The binder covers a mostly helical patch on a polyketide synthase from an unclassified Streptomyces (the sequence here may be a single domain of it). The patch offers valines, a phenylalanine, a tryptophan and a loop proline, with acidic side chains around them.

Target sequence: MSSNIHPHSQEGLEAWLAEQIATHVGVPSGQILPDVDFADHGLESVSAFVLCGDIETYLDLAIEPTAAWDHPTVRALAQYLRGQLDLRDGPELSGLGSAKDHGGAGS

The starting design is a 90-residue minibinder that meets this surface with helices 1 and 4: SSAAKRRILLRTIDFLKERVEESEADPPKSERLVRRLESLKDDVRRNGASDGDAEAVIEIMREFIEILPEDSEDAREIRRLLRQFRRFFQ

Folding the sequences together gives this model.
């Protein structure tokens, strides 16, 4: 069932971020709302700093370590990350490559 | 950047002070850690983020981990913060 949402799409990033934040604050991920500030979910400021490290590992992407402070909702941070991925990879990977990358073989 | 280092230092110091004050482990050591954190906060406010300030915060985190129960949630949280802090400042 790996099919319908590209993990690095806006929607995929929002889902992944919600899971990480939910783990940090100890709630089910469905309770993390995309337009609610992280602080209002109970995320500590330094946990947002730690989250940036987790993001760098997950996406293999260098970001500002303060990014979660400057983009303090799931939607805003996912939008920022999507933009950073576009700068790294080029726009041809952003939504057009969905659903076909895990078939094994090269292209 | 220098501004990002200052922001992270100040927020880490404030967070550690709160966690140390909330801890019931070893009150005399906790009091000393809080005083060191307040002194570092004043230094960062006055002089910005220095390598010496970052090293001092790292040492305080190590000392705090030592007084916390070994497998506690608090100790795991501080270890995670320490790892990210060292990656950023070193």

Structures and binding outcomes alike are in silico predictions, not measurements. Each round edits the parent sequence, meaning the best design so far. Target residues are labeled as such, and all others are the binder's.

Round 1 makes A4→F and R11→D in helix 1. A4 only grazes target T66, while R11 hydrogen-bonds to target S45 and lies against target W69. The variant shows a predicted gain in affinity, and both edits carry forward. F4 rests on the target's T66 and W69, and D11 keeps the serine hydrogen bond. Elsewhere, R80 gains a salt bridge to target D54, R7 leaves target W69 and D70, and I8 leaves target P65. The new ring plausibly buries surface that alanine cannot reach, though either edit could be responsible.

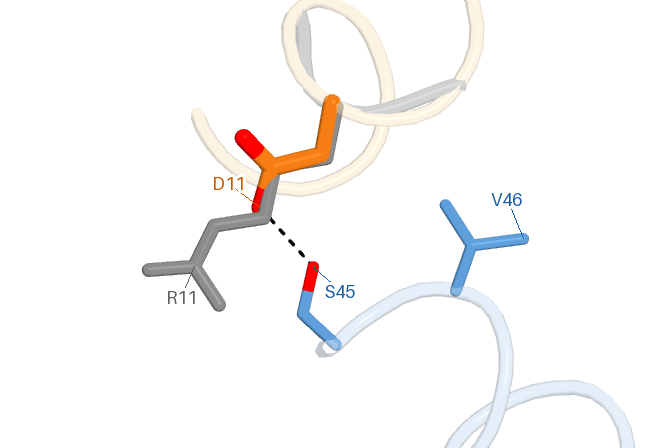
R11→D near target S45 and V46, with the old binder overlaid on the new complex, the old side chain gray, the new one orange and target residues blue. Dashes in these pictures mark polar contacts in a single prediction; the description keeps to bonds found in a majority of the models.

Round 2 makes L81→F and F85→K in helix 4. L81 sits against the target's V46, F49 and V50, and F85 brushes that same F49. The predicted effect is strongly unfavorable for binding, so the parent sequence stays. The model cannot place this variant reliably, leaving no new contacts to read. A bulkier ring may crowd the hydrophobic patch, and lysine may be costly to bury beside it.

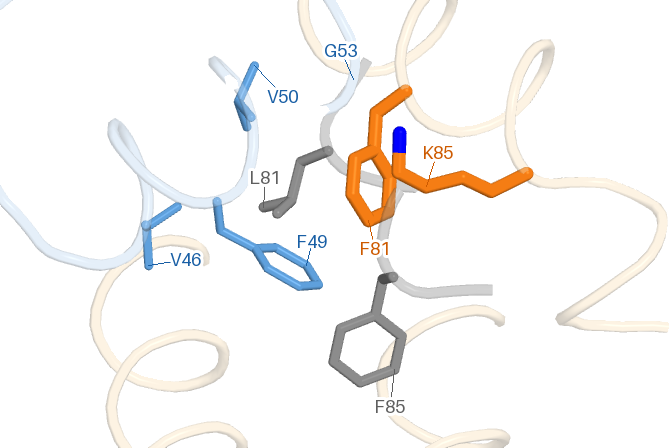
L81→F and F85→K, overlaid on the earlier complex, with target V46, F49, V50 and G53.

Round 3 combines I8→V, L81→N and R87→K. I8 touches target F49 and W69, L81 covers the hydrophobic patch, and R87 pairs with target E56 while hydrogen-bonding to the backbone of target I63. The computed verdict is severely detrimental, and the edits are dropped. Again no dependable binding arrangement emerges. A polar amide facing valines and phenylalanine is a reasonable suspect, but it isn't tested alone.

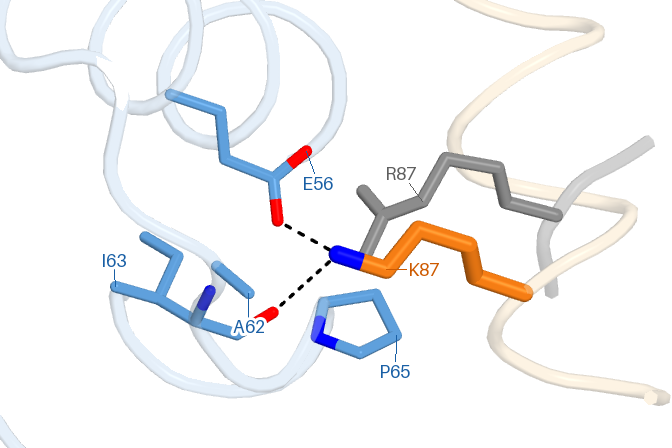
R87→K with target E56, A62, I63 and P65.

Round 4 tries F4→Y and Q84→R. F4 lies on target T66 and W69, while Q84 touches target F49 and G53 and hydrogen-bonds to the former's backbone. In predicted binding, the variant underperforms the parent sequence and is set aside. Y4 loses the tryptophan contact, which R7 picks up, and R84 keeps its packing without the hydrogen bond. R80 also comes off target V50. Any of these losses could contribute.

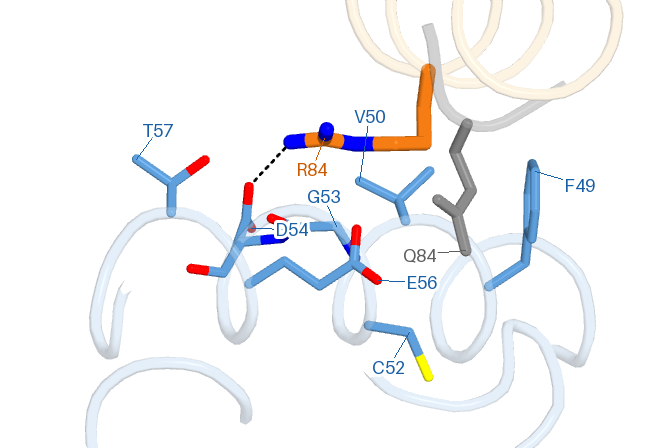
Q84→R with target F49, V50, C52, G53, D54, E56 and T57.

Round 5 makes F15→W, R87→K and F88→Q. F15 contacts target V46, R87 holds target E56 and the I63 backbone, and F88 leans on target F49 and P65. Versus the parent sequence, this is predicted to be the stronger binder, and all three edits are kept. W15 stays on the valine and adds a hydrogen bond to target E44, K87 keeps only the salt bridge, and Q88 touches what F88 did. F4 reaches target F49 and R19 pairs with target E44, while I8 loses target W69. Tryptophan's ring NH offers a donor that phenylalanine lacks, which may help, but the credit belongs to the set.

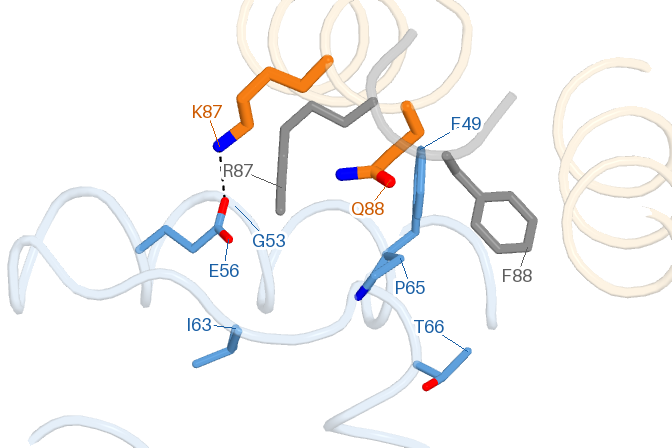
F88→Q and R87→K with target F49, G53, E56, I63, P65 and T66.

Round 6 makes F4→I and W15→Y. F4 now spans the target's F49, P65, T66 and W69, and W15 engages its E44 and V46. The model gives a loss in affinity, so neither edit is kept. I4 touches only the threonine, and Y15 keeps both neighbors but loses the hydrogen bond. R7 and I8 move onto target W69, apparently without making up for the smaller side chains.

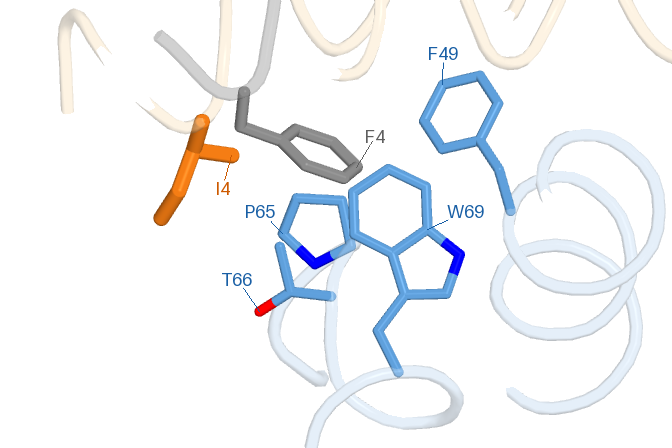
F4→I with target F49, P65, T66 and W69.

Round 7 is a single edit, R80→I. The arginine lies along target V50 and forms a salt bridge with target D54. The modelled effect is favorable for binding, and I80 joins the parent sequence. It fits against target V50 and G53, while R76 takes over the salt bridge. E77 meets target V50 and I8 regains target W69, although F4 loses target F49 and P65, and R19 loses target E44. Isoleucine probably suits the nonpolar surface left open by glycine, with the aspartate still finding a partner.

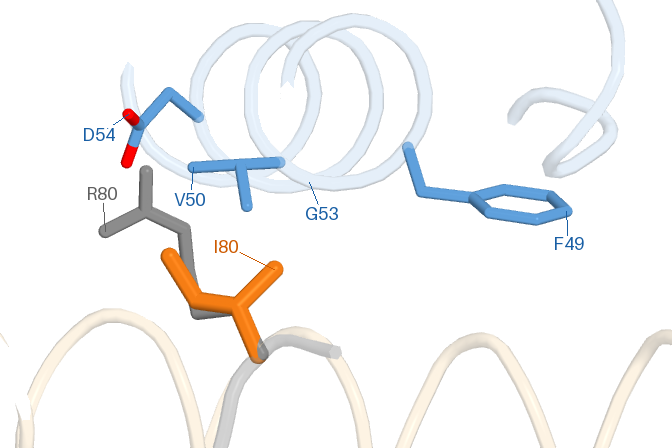
R80→I with target F49, V50, G53 and D54, the old binder overlaid on the new complex.

Round 8 tests R83→M. R83 hydrogen-bonds to the backbone of target G53 and pairs with target E56. The predicted verdict is essentially inconsequential, and the parent sequence keeps its arginine. M83 makes no lasting contact with the target, so the lost interactions seem worth little on balance, perhaps because K87 also pairs with that glutamate.

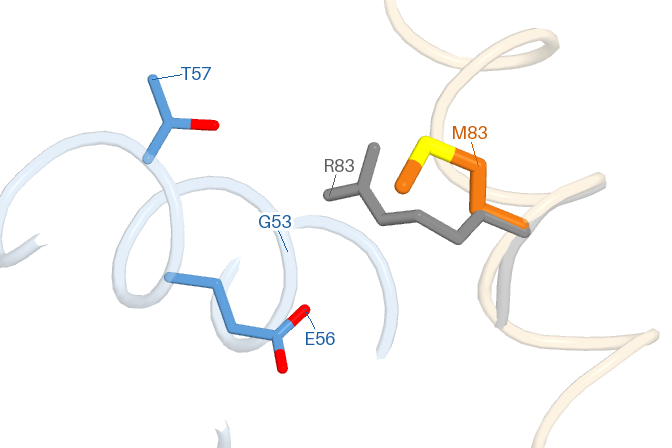
R83→M with target G53, E56 and T57.

Round 9 combines F4→K, R83→Y and Q88→E. F4 covers target T66 and W69, R83 holds target G53 and E56, and Q88 touches target P65. Computed binding falls far below that of the parent sequence, which stands. K4 trades the tryptophan for a salt bridge to target D70, Y83 just skims target E56, and E88 stays on the proline. W15 gains a hydrogen bond to target E44. The new polar contacts may not repay lost aromatic packing and a more negative helix facing an acidic surface.

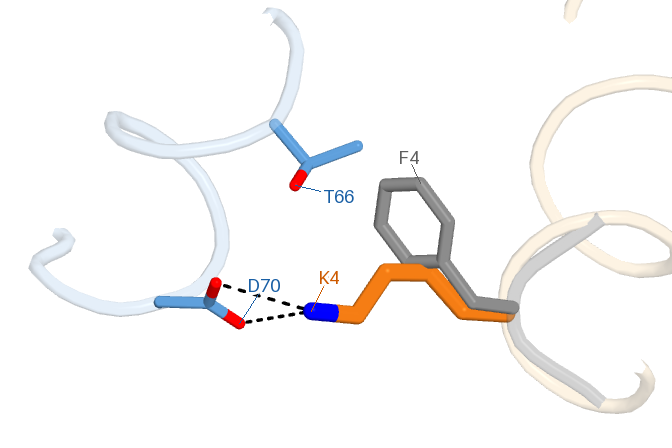
F4→K with target T66 and D70, the old binder overlaid on the new complex.

Round 10 makes F4→A and R83→N, replacing the ring on target T66 and W69 and the arginine on target G53 and E56. This is expected to be a much weaker binder than the parent sequence, and it is discarded. Neither new residue keeps a consistent hold on the target. Since round 8 gives up R83's contacts at little cost, the missing ring is the likelier cause, though asparagine is also a poor helix former.

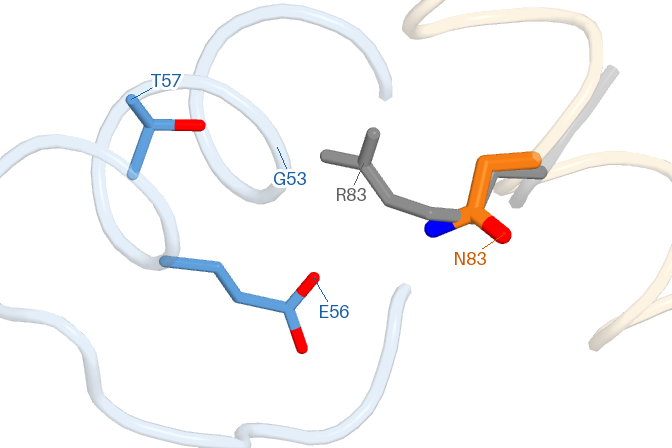
R83→N with target G53, E56 and T57.

Round 11 tests F4→L alone, at the same contact with target T66 and W69. The prediction is a loss in affinity, so F4 stays. Leucine touches both of those residues, so the contacts alone don't explain the result. A broad, flat ring may simply fit against tryptophan better than a branched chain does.

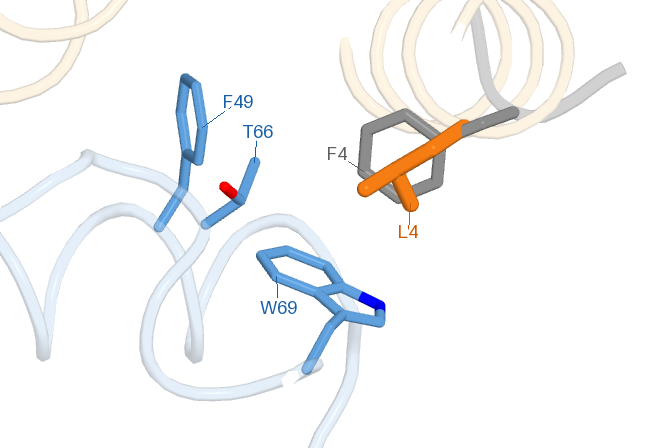
F4→L with target F49, T66 and W69.

Round 12 makes F4→M, I8→L and K87→R. F4 meets target T66 and W69, I8 meets target F49 and W69, and K87 pairs with target E56 while resting on target P65. The computed effect is highly unfavorable, and nothing carries forward. M4 and L8 keep the same partners, R87 keeps the salt bridge but leaves the proline, and R83 loses its backbone hydrogen bond. Several small changes in shape may add up, even when each looks conservative.

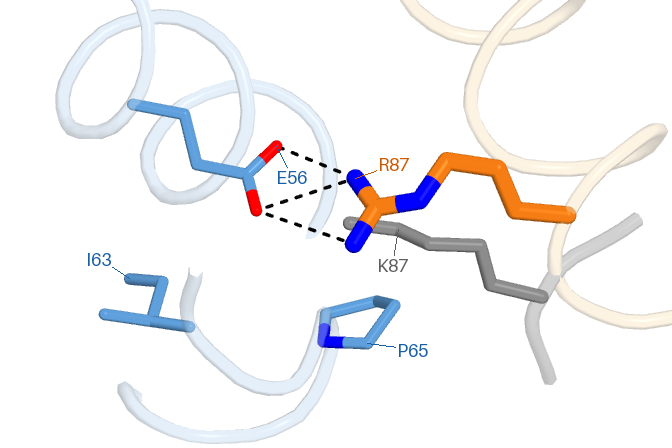
K87→R with target E56, I63 and P65.

Round 13 tries F4→R, D11→E and F89→Y. F4 sits on target T66 and W69, D11 hydrogen-bonds to target S45, and F89 has no regular partner on the target. The model's verdict is heavily detrimental, and the set is dropped. R4 keeps both neighbors and adds a salt bridge to target D70, E11 keeps the hydrogen bond and presses against the serine, and Y89 remains unengaged. These contacts don't account for the drop, though it fits a preference for phenylalanine at position 4.

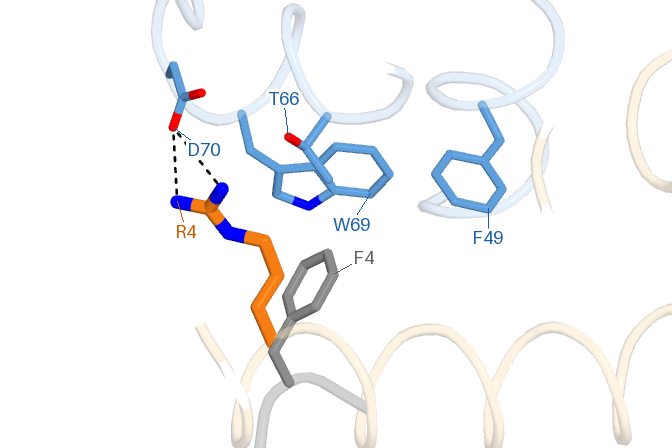
F4→R with target F49, T66, W69 and D70.

Round 14 makes E77→V and Q84→N. E77 touches target V50, while Q84 contacts target F49 and P65 and hydrogen-bonds to the former's backbone. Predicted binding trails the parent sequence by a wide margin, so both are rejected. The new residues keep their packing partners, but N84 lacks the hydrogen bond. L81 also loses target V50, F85 loses target F49, and R83 loses its bond to target G53. Asparagine may be too short to reach the backbone, loosening helix 4 more widely.

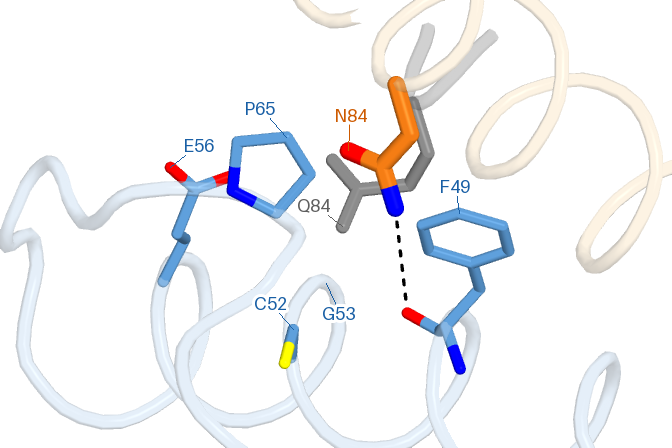
Q84→N with target F49, C52, G53, E56 and P65.

Round 15 combines D11→T, I80→V and R83→S. D11 bonds to target S45, I80 covers target V50 and G53, and R83 holds target G53 and E56. The result is a large predicted loss in affinity, leaving the parent sequence unchanged. T11 swaps its hydrogen bond for contact with target V46, V80 keeps its neighbors, S83 disengages, and E77 leaves target V50. The lost serine bond and thinner packing at position 80 are both plausible causes.

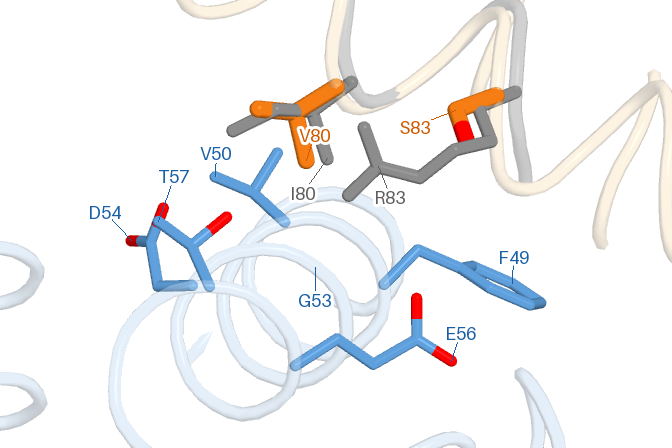
I80→V and R83→S with target F49, V50, G53, D54, E56 and T57.

Round 16 makes R76→H, I80→E and L81→Y. R76 pairs with target D54, I80 lies on target V50 and G53, and L81 lies on target V46 and V50. The predicted effect is very unfavorable, and none is kept. H76 loses the salt bridge, and E80 puts a negative charge near that aspartate. Y81 keeps both valines and adds target F49. F4 and Q88 gain some packing, but E77 and R83 lose their contacts. Replacing attraction with repulsion around target D54 probably contributes.

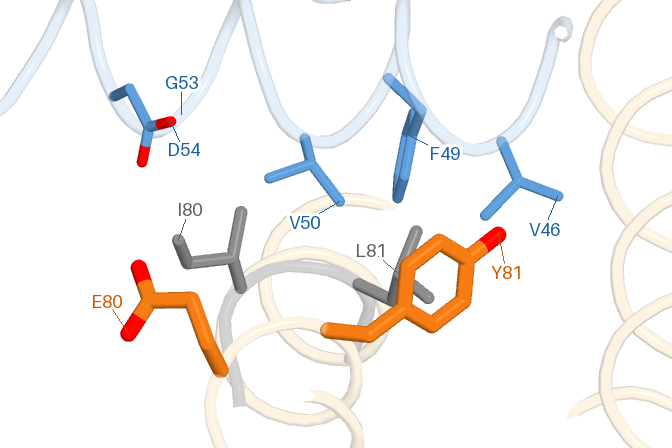
L81→Y and I80→E with target V46, F49, V50, G53 and D54.

Round 17 tests K87→E alone. The lysine forms a salt bridge with target E56 and rests on target P65. Versus the parent sequence, the variant is predicted to be by far the weaker binder, and K87 stays. E87 loses both interactions and sits close to the target's glutamate, so charge repulsion is the natural inference.

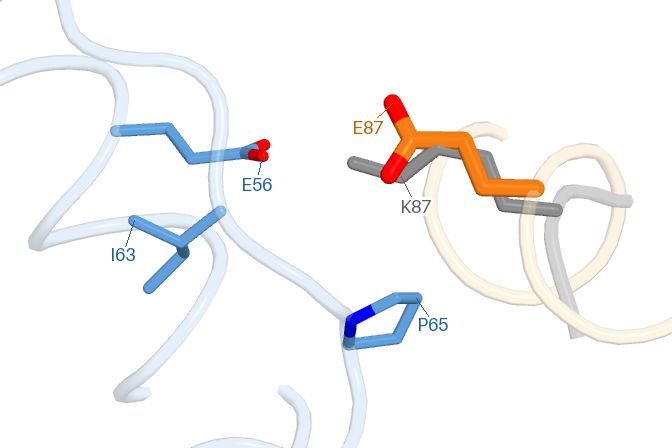
K87→E with target E56, I63 and P65.

The best design overall comes from round 7 and is predicted to bind far better than the start. It carries A4→F, R11→D, F15→W, R80→I, R87→K and F88→Q, and its interface is modelled with confidence.

Final sequence: SSAFKRRILLDTIDWLKERVEESEADPPKSERLVRRLESLKDDVRRNGASDGDAEAVIEIMREFIEILPEDSEDAREIRILLRQFRKQFQ

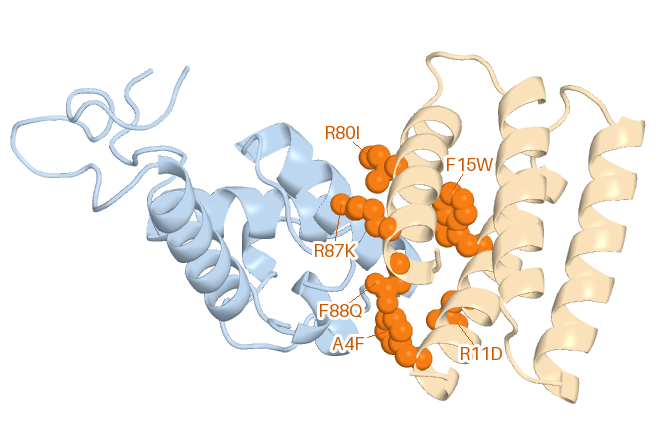
The whole final complex, with the target pale blue, the binder pale orange and side chains that differ from the start as orange spheres.

On helix 1, the predictions favor phenylalanine at position 4 against target T66 and W69, where even leucine falls short. They also go with I8 on target F49 and W69, D11 bonding to target S45, and W15 on target V46, though those positions change only alongside others.

On helix 4, they favor aliphatic side chains, I80 and L81, over the target's V46, V50 and G53, and a glutamine at 84 that reaches the backbone of target F49. Positive residues suit the nearby acids, with K87 facing target E56 and R76 facing target D54. The evidence is cleanest at 80 and 87, while 83 tolerates methionine.

The predictions argue against acidic residues next to target D54 or E56 and, less directly, against polar or bulky replacements at 81. An added salt bridge is no guarantee either: both variants that reach target D70 from position 4 have much weaker predicted binding.